The target is an Hpt domain-containing protein from Cryobacterium.

Target sequence: MTREEGAHLEQAALRDLDEQLGGDSVPQQRFVGDFVALWGVRTERLERALDHAHLHDADVVLLSIRSTSRMLGAVRLEAEAALMHRAVLRGDVSVARAHLPRLCSLGTEACRDLKAHFSL

Starting nanobody, numbered sequentially along the chain: QVKLQQSGGGLVQPGGSLRLSCAASESFSYGYSMGWYRQAPGNQRELVATIIDDGSTSYADSVKGRFTISRDNAKNTVYLQMNNLEPGDTAVYYCNLIIVTFSDGALDYWGQGTQVTVSS

Predicted structure:
């Protein structure tokens, strides 16, 4: 399957999310705002889980990152989280850890792009 | 609240087979991870097999090729087919379900546990 290269936010996904929320910008802005506000807490929880090999906690956090990134069109972030998630699910902590710096960088960029797109 | 009802398990000779079931009381649209953990006396609970919302499956190295996880969507039930069982597979097996919500909520459910004993 070929992944599309481009901006960190896929506009079709953002339009789909807007339509799913009935075109009311308040629920969409809240969803985006929560993603941005919680990014730091999620990455801290993820890092702690990987440091202690708490694979269940890592599963929880990565599933959250994958699902919300997909809904927001953060395609590169979703892709990196998916690689980490598969490593966690097979018990490969060291491989999952190796992806953490890139995941954090992509998440920071996604948060920046979302703030700009929604004038947050 | 989602309830997880486990069934299956029991005593089996080495080389034998068992099938575990875990039925969820509700269906899920997206953002879930469902799987099996096991815990032998004196050990930490360890991940055995996982199936996630995109159909991907993952297995611990110790069970690859012997165990198969599958889902029956019509019954909201996950199965663990365990073949060629070894004494080292003796443990209590727990079903786990993680469901992601829109915000930072992740709902985490566990089954009651099912004893599997492989006699030497």

All structures here are modeled, so every effect on binding is a prediction rather than a measurement.

The first design makes the replacement N96->H in CDR3, where the asparagine only grazes target H56. It scores below the starting nanobody, which remains the working design. The histidine forms a hydrogen bond to H56, but binder Y37 and I98 lose interactions with that residue, and binder S33 loses its hydrogen bond to target D59. The larger ring probably disturbs more than it adds.

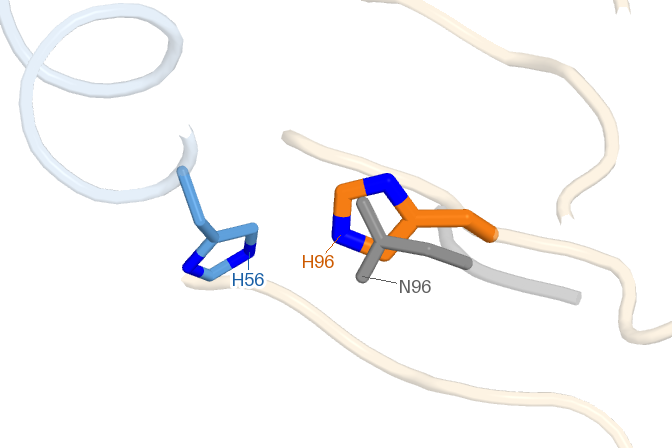
N96->H beside target H56, with the old side chain in gray, the new in orange and the target in blue. Each close-up shows one of several predicted models, with close polar atoms joined by dashes; only those that persist from model to model count as bonds in the text.

D54->F/F102->R alters a CDR2 aspartate paired with target R66 and a CDR3 phenylalanine resting on target F31 and M71. The design comes out behind in the prediction and has no reliable pose. Removing a salt bridge and placing a charge against a hydrophobic patch could each be responsible.

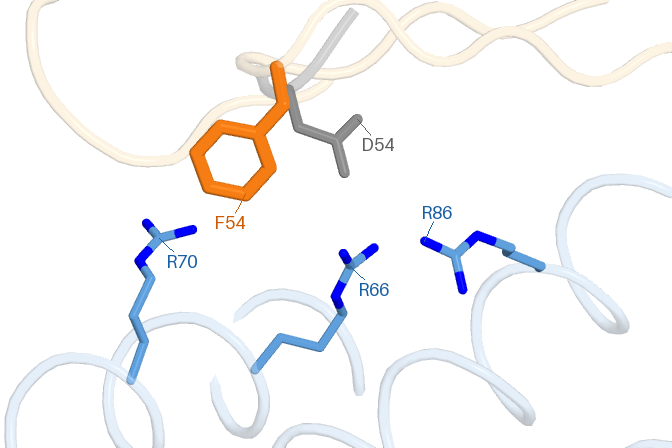
D54->F near target R66, R70 and R86, overlaid on the earlier pose.

In Y30->E/D108->F, the CDR1 tyrosine lies against target M71, while the CDR3 aspartate packs against target H56 and hydrogen-bonds to it. This pair scores far below the working design. Its placement is uncertain, but phenylalanine cannot supply the aspartate's hydrogen bond, which may contribute.

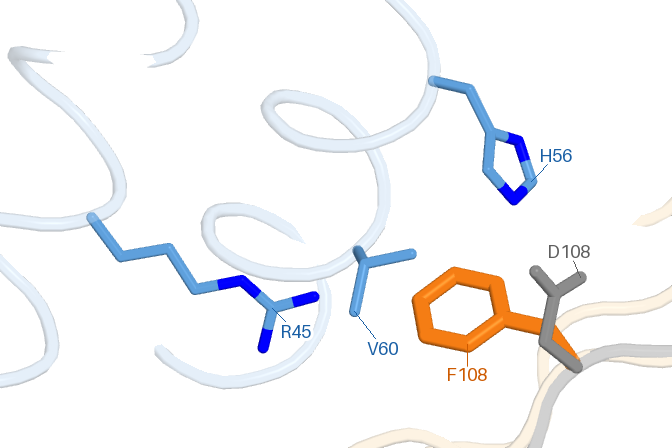
D108->F near target R45, H56 and V60, overlaid on the earlier pose.

D53->Q/D108->N changes the same partner of H56, along with a CDR2 aspartate that has no stable contact. The prediction puts it behind, again without a dependable pose. Both replacements remove a negative charge, which may matter against this arginine-rich surface.

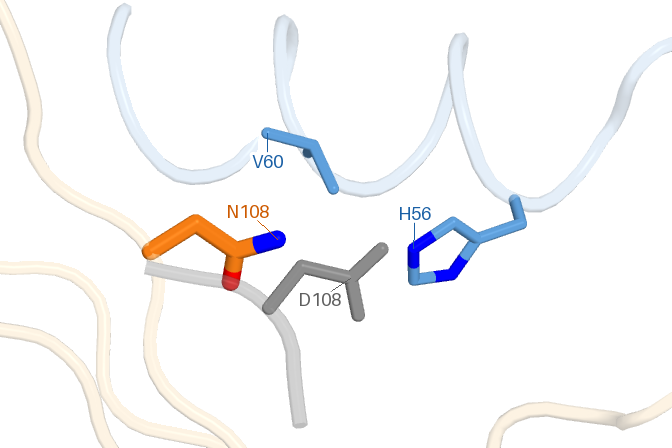
D108->N near target H56 and V60.

S33->T adds a methyl group to the CDR1 serine that hydrogen-bonds to target D59. The design scores about level, and serine is retained. Threonine keeps the bond and also packs against D59, suggesting that the hydroxyl is the useful part.

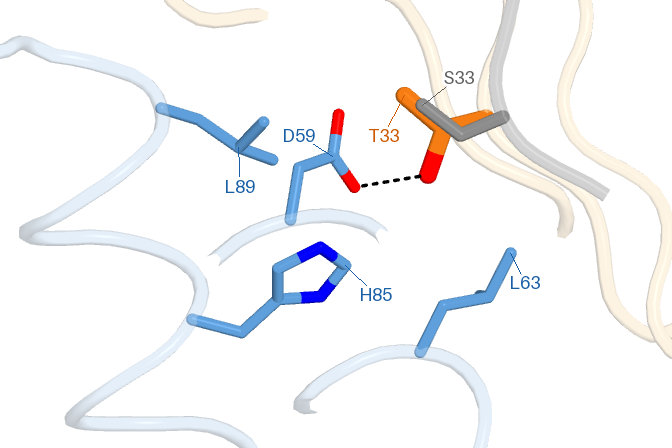
S33->T among target D59, L63, H85 and L89.

N96->L/I98->H pairs the asparagine at the edge of target H56 with a CDR3 isoleucine nestled among target H56, D59, V60 and L63. It comes out behind in the prediction. No pose is trustworthy, although a polar ring plausibly suits V60 and L63 less well than isoleucine does.

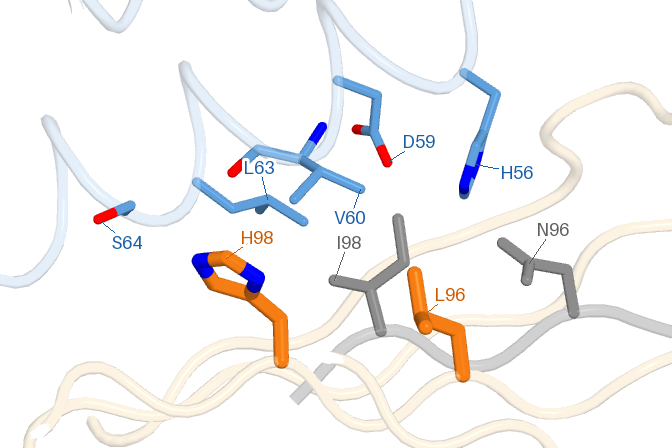
N96->L/I98->H near target H56, D59, V60, L63 and S64.

D54->N neutralizes the aspartate that forms a salt bridge with target R66, while nearly preserving its shape. This scores below the working design. The asparagine merely brushes target R70, and the pose shifts: binder D61 reaches target R90, but binder S33 loses its bond to D59 and F102 leaves M71. The charge appears to help hold the nanobody in position.

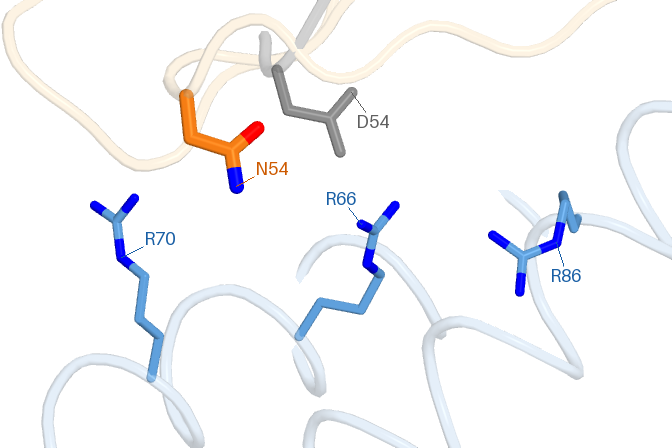
D54->N near target R66, R70 and R86.

Y30->S/Y32->F replaces two CDR1 tyrosines, the first packed against target M71 and the second scarcely touching target L63. The design comes out far ahead in the prediction and becomes the working design. S30 has no stable contact and F32 still only skims L63, so their own contacts do not explain the gain, and neither can be credited alone. In this model, binder D53 pairs with target R66, D54 with R66 and R86, and I52 lies against H85 and L89.

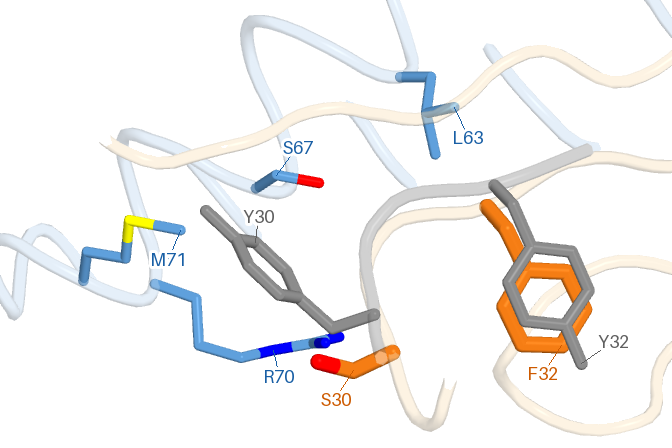
Y30->S/Y32->F near target L63, S67, R70 and M71.

S33->G/S58->A removes the hydroxyl bonded to target D59 and that of a CDR2 serine resting on target L89. It scores below the new working design. A58 still meets L89, but G33 only grazes target L63, and the pose moves. Binder I52 leaves L89, and the salt bridges from D53 to target R66 and D54 to target R86 disappear. Losing the anchor at D59 may let the interface slip.

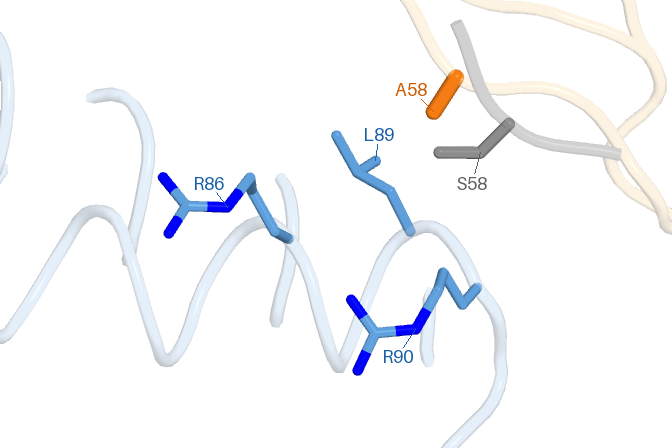
S58->A near target R86, L89 and R90.

F32->Y/D53->R restores the tyrosine at a position lightly touching target L63 and reverses the charge paired with target R66. The design falls far behind in the prediction, with no reliable pose. Repulsion between arginines is a likely cause, though the tyrosine may contribute.

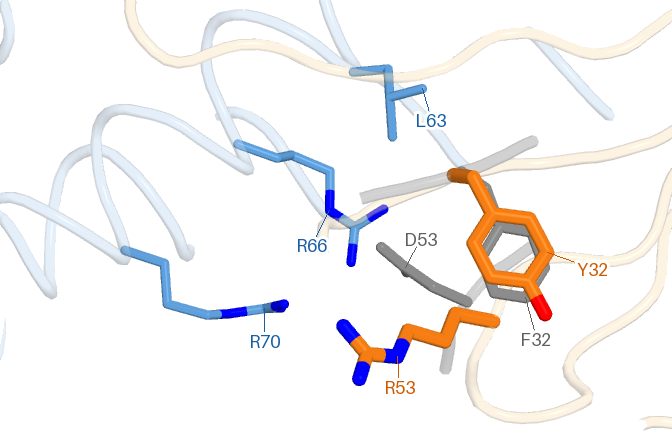
F32->Y/D53->R near target L63, R66 and R70, overlaid on the earlier pose.

S58->K/V100->A changes the serine on target L89 and a CDR3 valine packed against target L63, S64 and S67. It scores far below the working design and cannot be placed with confidence. Lysine would bring positive charge near target R86 and R90, while alanine would fill less of the valine's space.

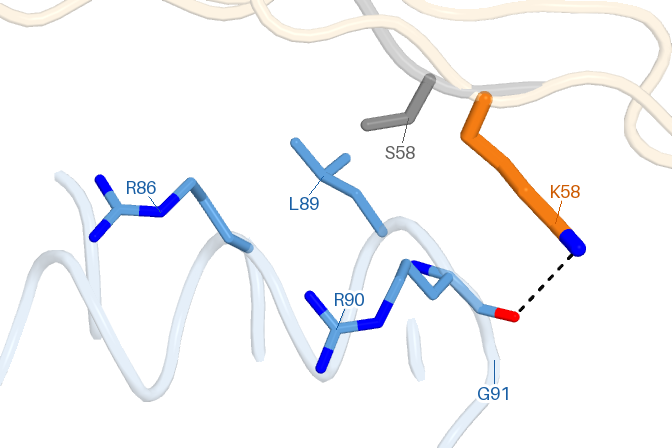
S58->K near target R86, L89, R90 and G91.

S58->N/I98->F combines that serine with the isoleucine lying on target D59, V60 and L63. The prediction places it far behind. The pose is unresolved, but this second unfavorable design with a ring at position 98 hints that the site prefers an aliphatic side chain.

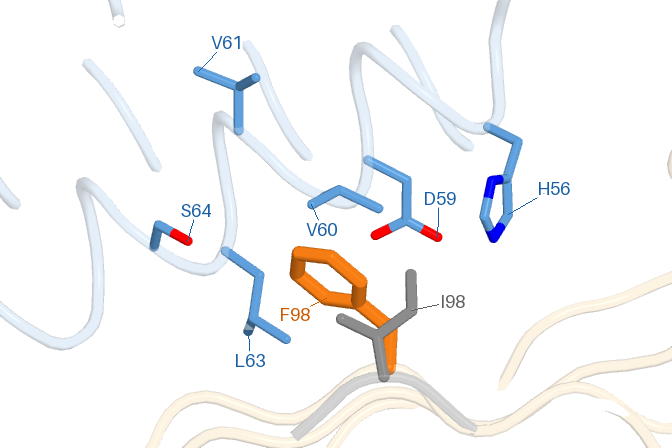
I98->F near target H56, D59, V60, V61, L63 and S64, overlaid on the earlier pose.

G31->S/F32->I alters two CDR1 residues that lightly touch target L63, the glycine also brushing target S67. This design scores far below the working design. S31 gains a hydrogen bond to S67 and I32 stays marginal, while binder I52 loses target H85 and L89 and D53 loses R66. A reshaped CDR1 may be unsettling the neighboring CDR2.

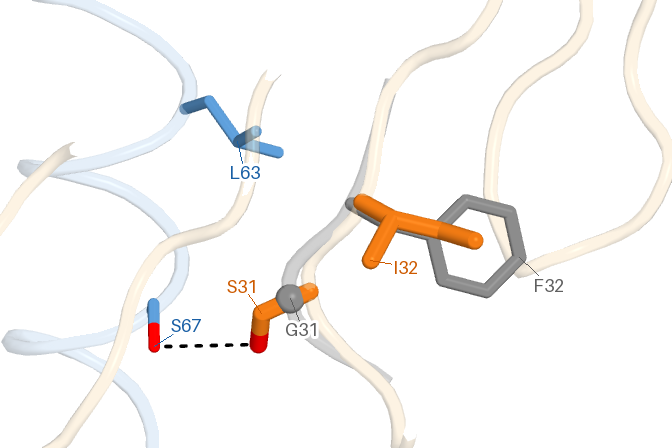
G31->S/F32->I near target L63 and S67.

T50->I/S58->V makes two CDR2 residues that rest on target L89 more hydrophobic. It comes out far behind in the prediction. Both new side chains still pack against L89, so the contacts leave the drop unexplained.

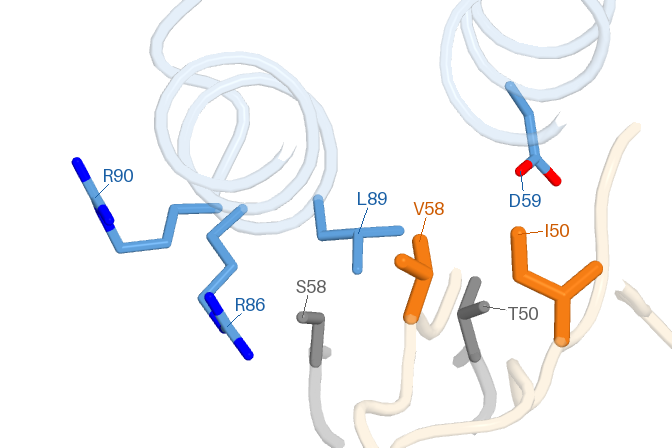
T50->I/S58->V near target D59, R86, L89 and R90.

F32->Y/D54->E adds a hydroxyl to the ring beside target L63 and lengthens the aspartate bridging target R66 and R86. The result scores far below the working design. Y32 has no stable contact, E54 only skims target R66 and R70, and binder I52 loses H85 and L89. Glutamate may have the wrong reach despite its charge, although the tyrosine could also be responsible.

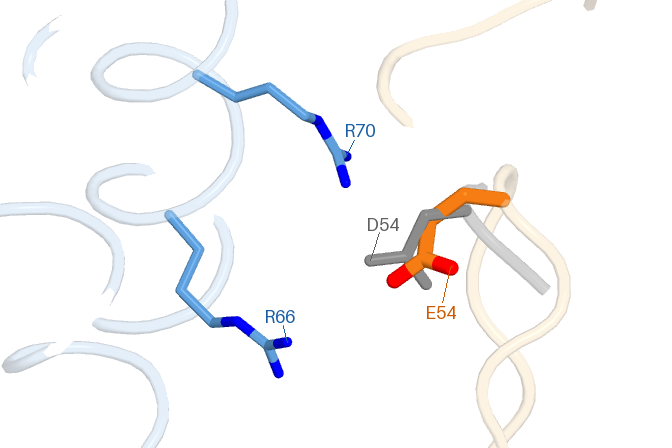
D54->E near target R66 and R70, with the old binder overlaid on the new pose.

S58->Y/D104->T changes the serine on target L89 and a CDR3 aspartate with no stable contact. It comes out ahead in the prediction and becomes the working design. Y58 spreads across target R86, L89 and R90, while T104 just reaches target R42. Binder I52 loses H85, and D54 loses its salt bridge to R86. An aromatic ring can lie against both leucine and arginine, making Y58 the likelier contributor, though it is not tested alone.

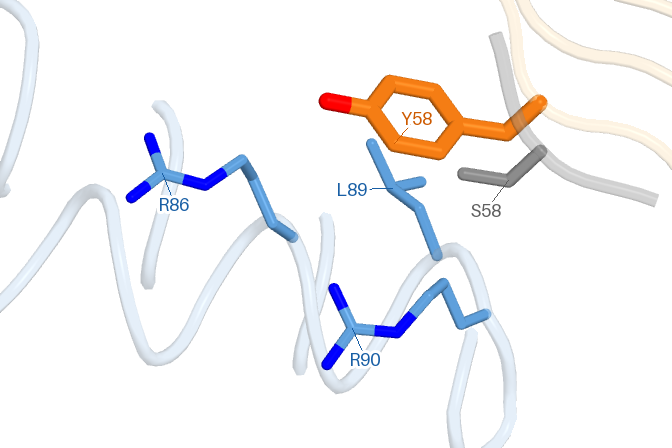
S58->Y near target R86, L89 and R90.

G31->D puts an acidic side chain where glycine brushes target L63 and S67. The design scores above the working design and replaces it. D31 packs against S67, hydrogen-bonds to it and forms a salt bridge with target R70, which probably accounts for the gain. At target H56, binder N96 gains a hydrogen bond, while Y37 loses one and I98 loses its packing.

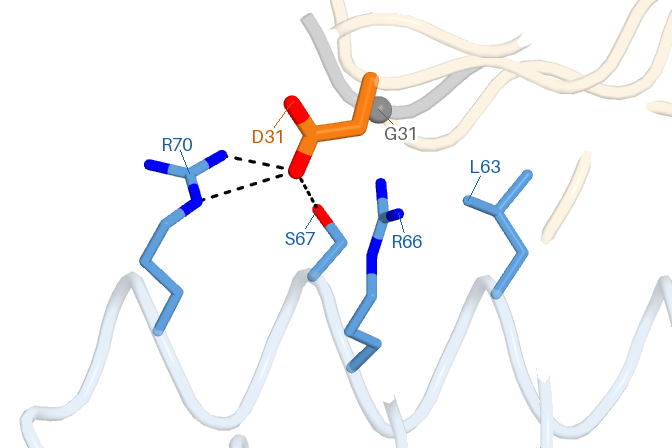
G31->D near target L63, R66, S67 and R70.

This is the best design overall, carrying Y30->S/G31->D/Y32->F/S58->Y/D104->T. It comes out far ahead of the starting nanobody in the prediction, with a confidently modeled interface.

Final sequence: QVKLQQSGGGLVQPGGSLRLSCAASESFSSDFSMGWYRQAPGNQRELVATIIDDGSTYYADSVKGRFTISRDNAKNTVYLQMNNLEPGDTAVYYCNLIIVTFSTGALDYWGQGTQVTVSS

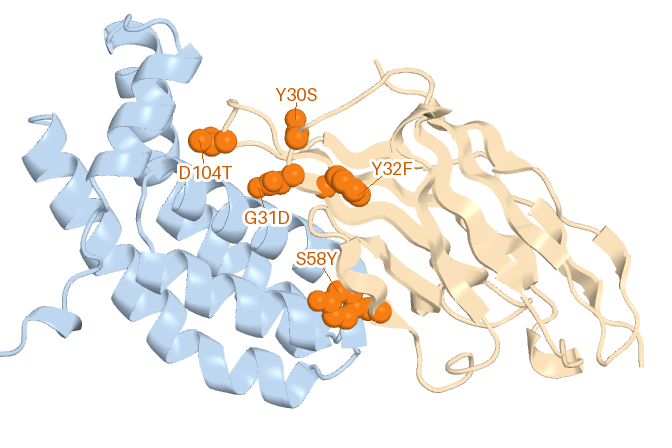
The final complex, with the target in pale blue, the binder in pale orange and the changed side chains as orange spheres.

The predictions favor a binder that meets this helical surface with short acidic side chains: D31 for target S67 and R70, and D53 for R66. Aspartate is also preferred at binder position 54, although it has no steady contact in the final model. A small hydroxyl side chain at position 33 suits target D59. Target H56 takes hydrogen bonds from binder N96 and D108, with Y37 and W110 packed against it.

For packing, the models favor aliphatic I98 and V100 around target L63, and aromatic F102 against target L17, Q20, L21 and M71. Binder T50 and Y58 cover target L89, the tyrosine extending to R86 and R90, and S30 with F32 is the preferred CDR1 pairing. On evidence that comes largely from paired replacements, the changes to avoid are positive charge near the target's arginines, rings at positions 96 and 98, loss of the aspartates at 53, 54 and 108, and added contacts that dislodge the rest of the interface.